The binder covers a mostly helical surface of the CARD domain-containing protein from Megalocytivirus, where leucine, isoleucine and valine side chains lie among charged residues. It is an 81-residue minibinder that meets this surface with helix 1, helix 2 and the loop between them.

Target sequence: MCSAFSDYESVLRALRMSFLTEFADRHTLMLLMDGLVDVRMLMPDMMVAIKCDTNIRNWARKLIDNACRQGNKVSKVFMILSRSLQPTCAVSVKYASMITQ

Starting binder: GERRRRFIRELVEEILEFEQDLEKAGESPEQFILLLIALAKMIAKKKDKKEVKELLDLFEEVVDDPEVLEVIRELKRELKQ

Computed backbone of the complex, before any changes:
Amino acid sequence: MCSAFSDYESVLRALRMSFLTEFADRHTLMLLMDGLVDVRMLMPDMMVAIKCDTNIRNWARKLIDNACRQGNKVSKVFMILSRSLQPTCAVSVKYASMITQ
Amino acid sequence: GERRRRFIRELVEEILEFEQDLEKAGESPEQFILLLIALAKMIAKKKDKKEVKELLDLFEEVVDDPEVLEVIRELKRELKQ
């Protein structure tokens, strides 16, 4: 069966280190979390729990890992929101080259 | 510039593909509508109203669904405030 959602979970896992390097920014991660809550792919209680961590890099780790665990649909939305926040970053460029297959 | 407009077109294409994927999965368009709203809010918080307008204009140009068109038009009205 042709998947309704491509293998975006694998794409997101391949981009994990680039994401951690480029998205460990408080303002950007807050916007990303707000967006994920708005699309009902991040629970507000989980957002509060993530924000309790004083290390912003842990916010990024928890967010991308949580998206990957939820599968291809959430991983695709995660990438759409992330790219809209930082369209010129290495994550966005690497992503574009990966989806041309 | 042209690079920015190309990026916005590519983003719109991915979002429309998401809507098609939902349809193929037998899911309602609810999450597509929520995604449009979330994107508009995120970009507006960056204070880039021109980018939001370009995105919404492209969506309005290609979307057939009258319910989705109404959401797009409401977002455009909110952008003027």
């Amino acid at each position: 069966m042709c998947s309704a959602f491509s293998d975006y979970e694998s794409v997101l896992r391949a981009l994990r280190m680039s994401f951690l390097t480029e998205f460990a920014d408080r303002h950007t991660l807050m916007l990303l979390m707000d967006g994920l809550v708005d699309v009902r792919m991040l629970m507000p209680d989980m957002m509060v729990a993530i924000k309790c961590d004083t290390n912003i890099r842990n916010w990024a780790r928890k967010l991308i890992d949580n998206a990957c665990r939820q599968g291809n649909k959430v991983s695709k939305v995660f990438m759409i929101l992330s790219r809209s926040l930082q369209p010129t970053c290495a994550v966005s460029v690497k992503y574009a080259s990966m989806i041309t297959q | 510039g042209e690079r920015r407009r190309r990026f916005i077109r590519e983003l719109v294409e991915e979002i429309l593909e998401f809507e098609q994927d939902l349809e193929k999965a037998g899911e309602s368009p609810e999450q597509f509508i929520l995604l449009l709203i979330a994107l508009a809010k995120m970009i507006a918080k960056k204070k880039d109203k021109k980018e939001v307008k370009e995105l919404l204009d492209l969506f309005e140009e290609v979307v057939d669904d009258p319910e989705v068109l109404e959401v797009i038009r409401e977002l455009k009205r909110e952008l003027k405030q």

All structures and binding effects here are computed, not measured. Each change is written with the binder's numbering and judged against the working design, the best one so far.

## Trial 1: E17→Y, Q31→Y

The predicted effect of E17→Y with Q31→Y on binding, judged against the starting design, is a large reduction. On helix 1, Y17 gives up the salt bridge to target K76, and binder D21 loses its bridge to that lysine too. On helix 2, Y31 trades hydrogen bonds with target K73 and the target V39 backbone for packing against target M41 and K73. The lost charge pairing may outweigh that packing.

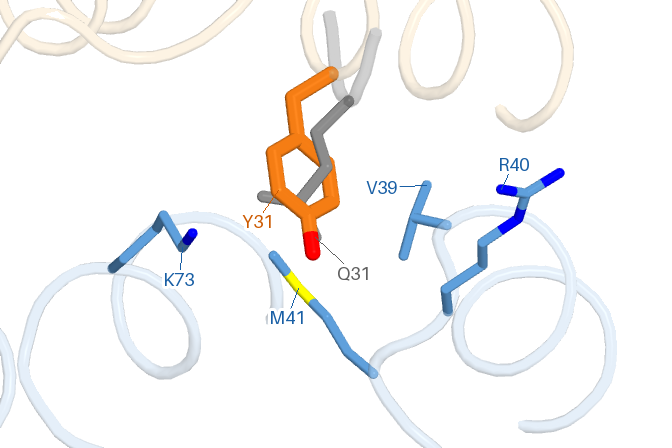
Q31→Y, with the old side chain gray, the new one orange, and target V39, R40, M41 and K73 blue. These views use one predicted model apiece and draw its polar contacts as dashes; the text follows the consensus of the predictions, so the two can differ.

## Trial 2: I15→Y, M42→L

Against the working design, the I15→Y, M42→L variant loses on predicted affinity. I15 on helix 1 rests against target I80, which the tyrosine only grazes. L42 on helix 2 keeps target G35 and L85 but exchanges target L81 for target L31. Poorer cover of the hydrophobic I80 and L81 pair is a plausible cause.

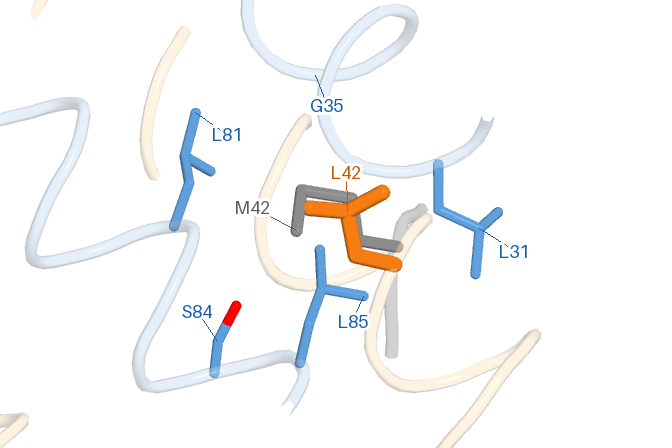
M42→L with target L31, G35, L81, S84 and L85.

## Trial 3: E27→Y, K46→T

If E27→Y and K46→T are introduced, binding is expected to weaken. In the loop, a salt bridge to target K73 becomes ring packing on target F5 and K73. On helix 2, threonine seems too short to replace K46, which lies against target L85 and hydrogen-bonds to the backbone of target S84 and L85.

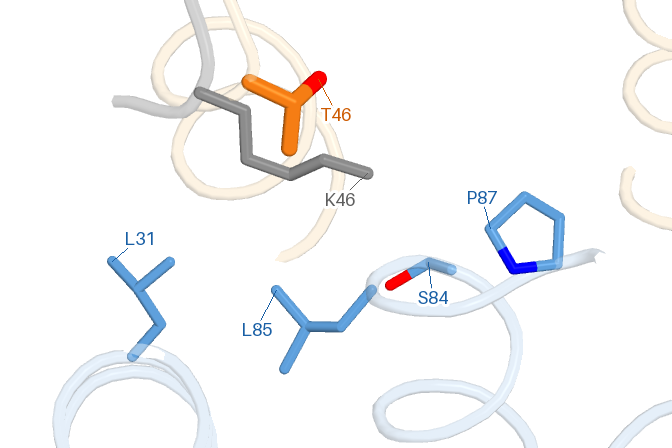
K46→T with target L31, S84, L85 and P87.

## Trial 4: F7→M, E27→Q

The model says F7→M with E27→Q leaves the interface about as strong as before. Position 7 on helix 1 moves from target R83 and P87 to target T88, S92 and V93. Q27 holds target K73 by a hydrogen bond in place of the salt bridge. These may be even trades, or effects that cancel. Neither change is kept.

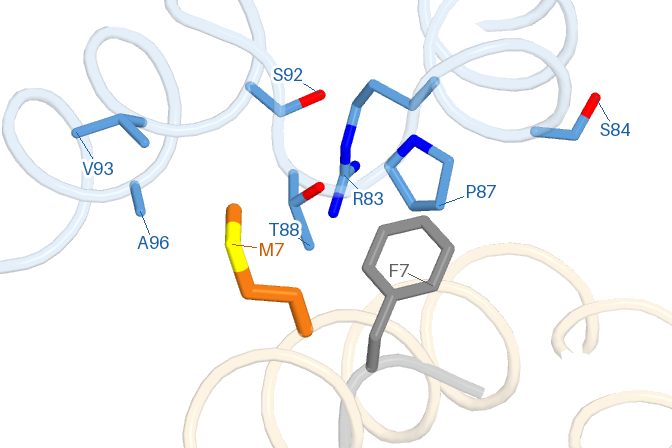
F7→M with target R83, P87, T88, S92 and V93.

## Trial 5: D21→Y, K24→Y

Binding-wise, the D21→Y, K24→Y variant is predicted to be severely impaired. On helix 1, D21 normally touches target A4 and F5 and pairs with target K76, while K24 only brushes A4. Tyrosine cannot supply the aspartate's charge, but the variant has no reliable placement from which to read new contacts.

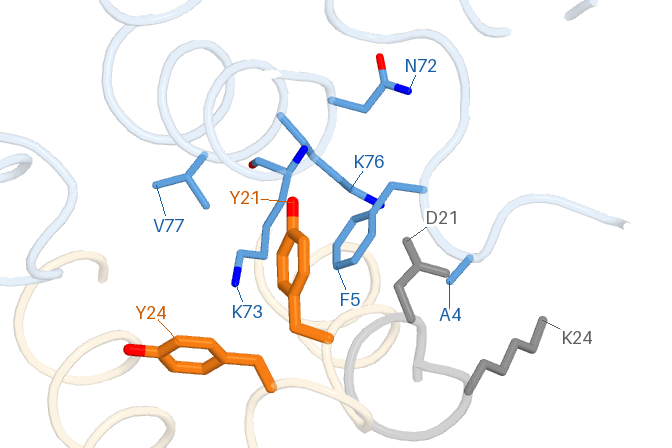
D21→Y and K24→Y laid onto the earlier design's pose, near target A4, F5, K73 and K76.

## Trial 6: Q31→L, L39→V, M42→I

The Q31→L, L39→V, M42→I variant is expected to bind more avidly than the working design. All three changes sit on helix 2. Binder L31 replaces the glutamine's hydrogen bonds with packing on target K73. Binder V39 draws back from target I80 and L81, while I42 keeps target L81 and L85 and swaps target G35 for S84.

Leucine may suit the lysine's hydrocarbon stem, and the branched side chains may fit better together, though no change is tested alone. Elsewhere, binder E10 gains a salt bridge to target R83, and binder K45 loses its bridge to target D34. This variant becomes the working design.

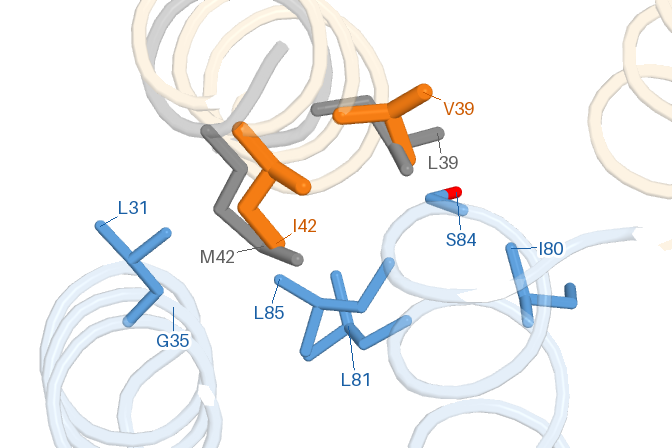
M42→I and L39→V with target I80, L81, S84 and L85.

## Trial 7: E27→T, I42→F, K45→G

The computed effect of E27→T, I42→F and K45→G is a large reduction in binding. T27 drops the salt bridge to target K73. F42 reaches target L31 and G35 but leaves target S84, and G45 loses the lysine's packing on target L31. Glycine may also loosen helix 2.

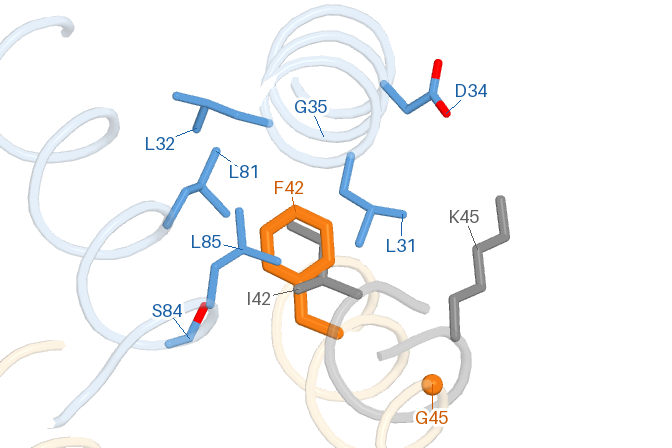
I42→F and K45→G with target L31, D34, G35, L81 and L85.

## Trial 8: L11→F, E17→K, A38→E

Against the working design, the L11→F, E17→K, A38→E variant loses heavily on predicted affinity. Its position on the target is uncertain, so only the old contacts offer clues. L11 on helix 1 skims target I80 and S84. K17 would put a positive charge by target K76, and E38 on helix 2 a negative one by target D38, so repulsion is a reasonable suspicion.

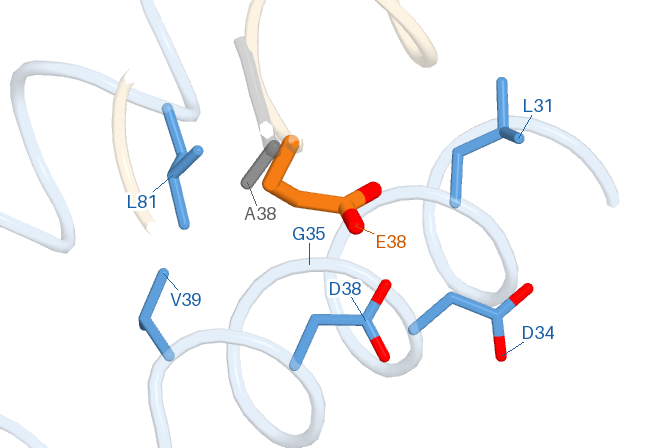
A38→E with target G35, D38, V39 and L81.

## Trial 9: E17→Q, F18→W

If E17→Q and F18→W enter helix 1, binding is predicted to weaken sharply. Q17 cannot keep the salt bridge to target K76. W18 adds target M41 and K76 to the phenylalanine's contacts with target K73 and V77, but binder L31 comes away from K73. The missing charge, crowding by the larger ring, or both could be responsible.

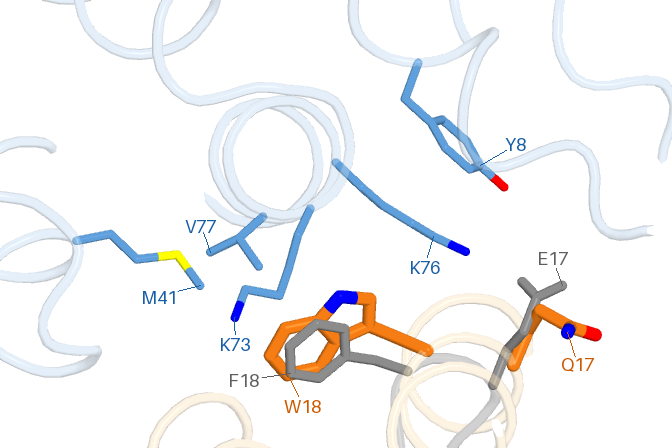
F18→W and E17→Q with target M41, K73, K76 and V77.

## Trial 10: L11→Y, E27→V, I43→D

The model says L11→Y, E27→V and I43→D greatly weaken the interface. No dependable arrangement of the complex emerges. Valine removes the charge that pairs with target K73. Binder L11 and I43 have only glancing contact around target S84, so their hydrophobic character may matter more for holding helices 1 and 2 in shape.

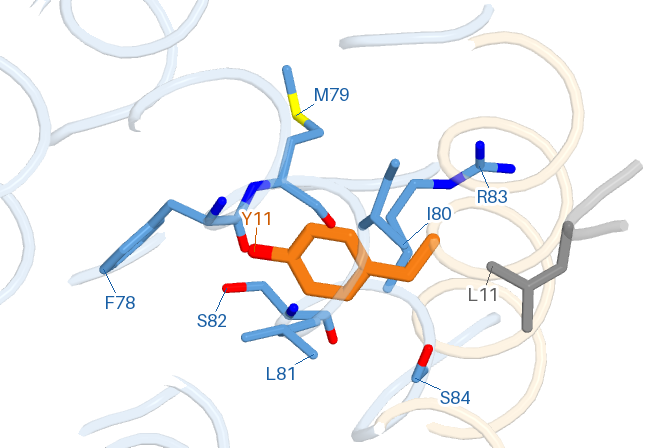
L11→Y laid onto the earlier design's pose, near target I80, R83 and S84.

## Trial 11: L11→N, Q20→R, K46→R

In modelled binding, the L11→N, Q20→R, K46→R variant is strongly impaired. N11 and R46 turn faint contacts into hydrogen bonds with target S84, and position 20 on helix 1 stays off the target. The contacts do not explain the loss, although placing a polar group where leucine sat may be costly.

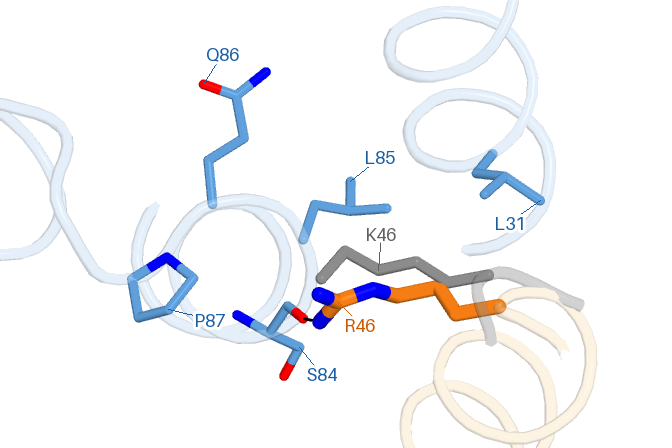
K46→R with target S84, L85, Q86 and P87.

## Trial 12: A38→I, V39→S

The A38→I, V39→S variant is expected to bind far less avidly than the working design. Both helix 2 positions start with marginal contact. I38 now presses on target D38 and V39, and S39 hydrogen-bonds to target S84. However, binder L34 loses target R40, and binder L35 loses target V39. The added bulk may displace the helix, and serine may be too polar beside target I80 and L81.

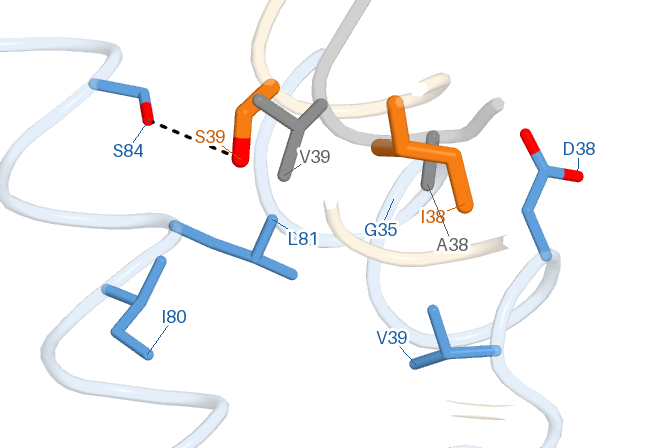
A38→I and V39→S with target D38, V39, I80, L81 and S84.

## Trial 13: E14→F, E30→Q, L35→W

The predicted effect of E14→F, E30→Q and L35→W is a steep drop in binding. The changes remove the charges that pair E14 on helix 1 with target R83 and E30 on helix 2 with target R40. Tryptophan may also overfill the space binder L35 occupies among target V39, I80 and L81. The variant cannot be placed with confidence, so these explanations remain tentative.

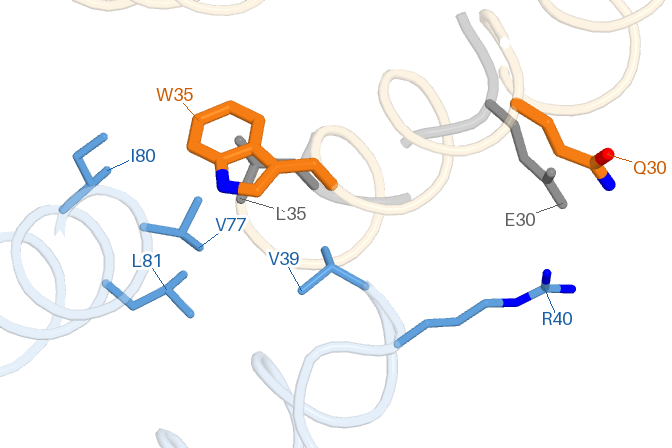
L35→W and E30→Q with target V39, R40, V77, I80 and L81.

## Trial 14: L11→N, I43→Q, K46→R

Against the working design, the L11→N, I43→Q, K46→R variant loses by a wide margin on computed affinity. Q43 and R46 replace light contacts with hydrogen bonds around target S84 and L85, while N11 hardly reaches S84. Binder I42 slips off target L81. As in trial 11, new hydrogen bonds apparently fail to repay the loss of hydrophobic side chains.

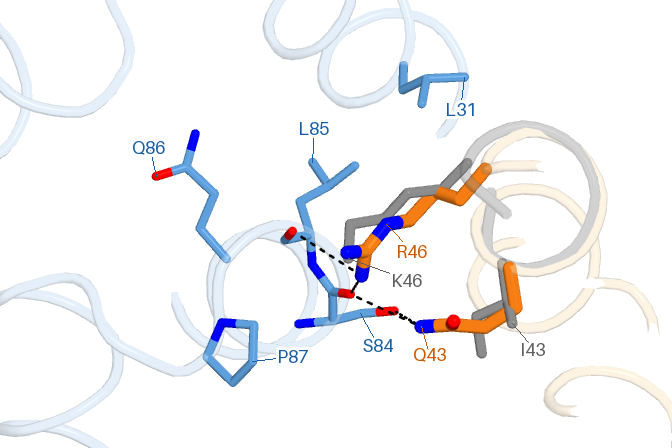
K46→R and I43→Q with target S84, L85, Q86 and P87.

## Trial 15: F7→W, E14→M

If F7→W and E14→M are introduced, binding is predicted to improve. W7 keeps target P87 but releases target R83. M14 stays on target I80 and exchanges the salt bridge with R83 for packing against target R83 and I99. Binder L11 also settles onto target R83 and S84.

Flexible, nonpolar methionine may suit these isoleucines and the arginine's stem, especially as binder E10 still pairs with the arginine's charge. The credit cannot be divided between the changes, and both enter the working design.

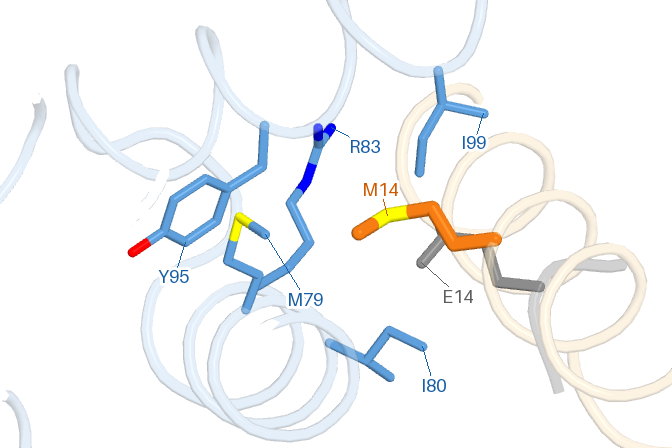
E14→M with target M79, I80, R83, Y95 and I99.

## Trial 16: E13→P, E19→H, E27→Y

The model says E13→P, E19→H and E27→Y weaken the interface. Positions 13 and 19 have little or no target contact before or after, but proline could distort helix 1. That would fit binder M14 leaving target I99 and binder D21 losing its bridge to target K76. Y27 replaces the salt bridge to target K73 with packing and a hydrogen bond.

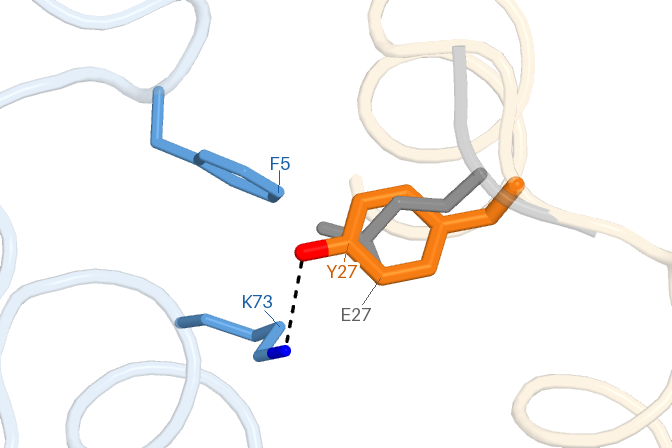
E27→Y with target F5 and K73.

## The resulting design

The best design comes from trial 15 and carries F7→W, E14→M, Q31→L, L39→V and M42→I. It is predicted to bind far better than the start, with a confidently modelled interface.

Final binder: GERRRRWIRELVEMILEFEQDLEKAGESPELFILLLIAVAKIIAKKKDKKEVKELLDLFEEVVDDPEVLEVIRELKRELKQ

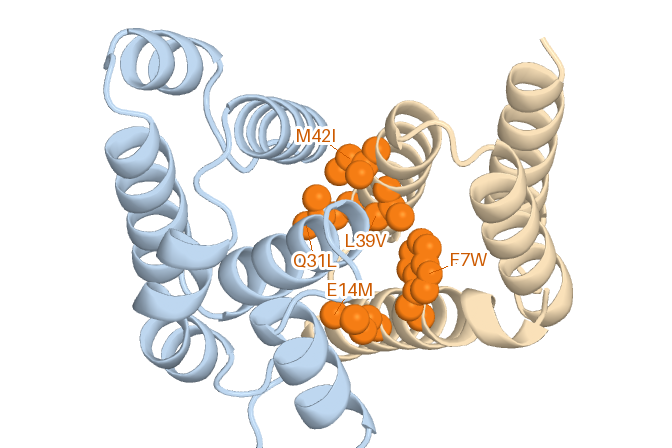
The final complex, with the target pale blue, the binder pale orange, and side chains that differ from the start as orange spheres.

The predictions favor a hydrophobic center of moderately sized side chains. Binder I15, L34, L35 and I42 cover target V39, I80, L81 and L85, while binder F18 and L31 lie against target K73. Toward target R83, P87 and I99, they favor binder W7, L11 and M14, an aromatic ring followed by aliphatic and flexible nonpolar side chains.

Around that center, they favor complementary charges: binder E17 and D21 for target K76, E10 for target R83, E30 for target R40, and K41 for target D38. Binder position 27 suits glutamate, or possibly glutamine, facing target K73.

Every trial combines changes, so the warnings about single positions are inferences. The predictions argue against larger aromatics at binder positions 11, 15, 18, 35 and 42, extra bulk at 38, and polar replacements at 11, 39 and 43, even when these add hydrogen bonds. They also argue against proline or glycine in the contact helices, and against removing the acids that face target K76.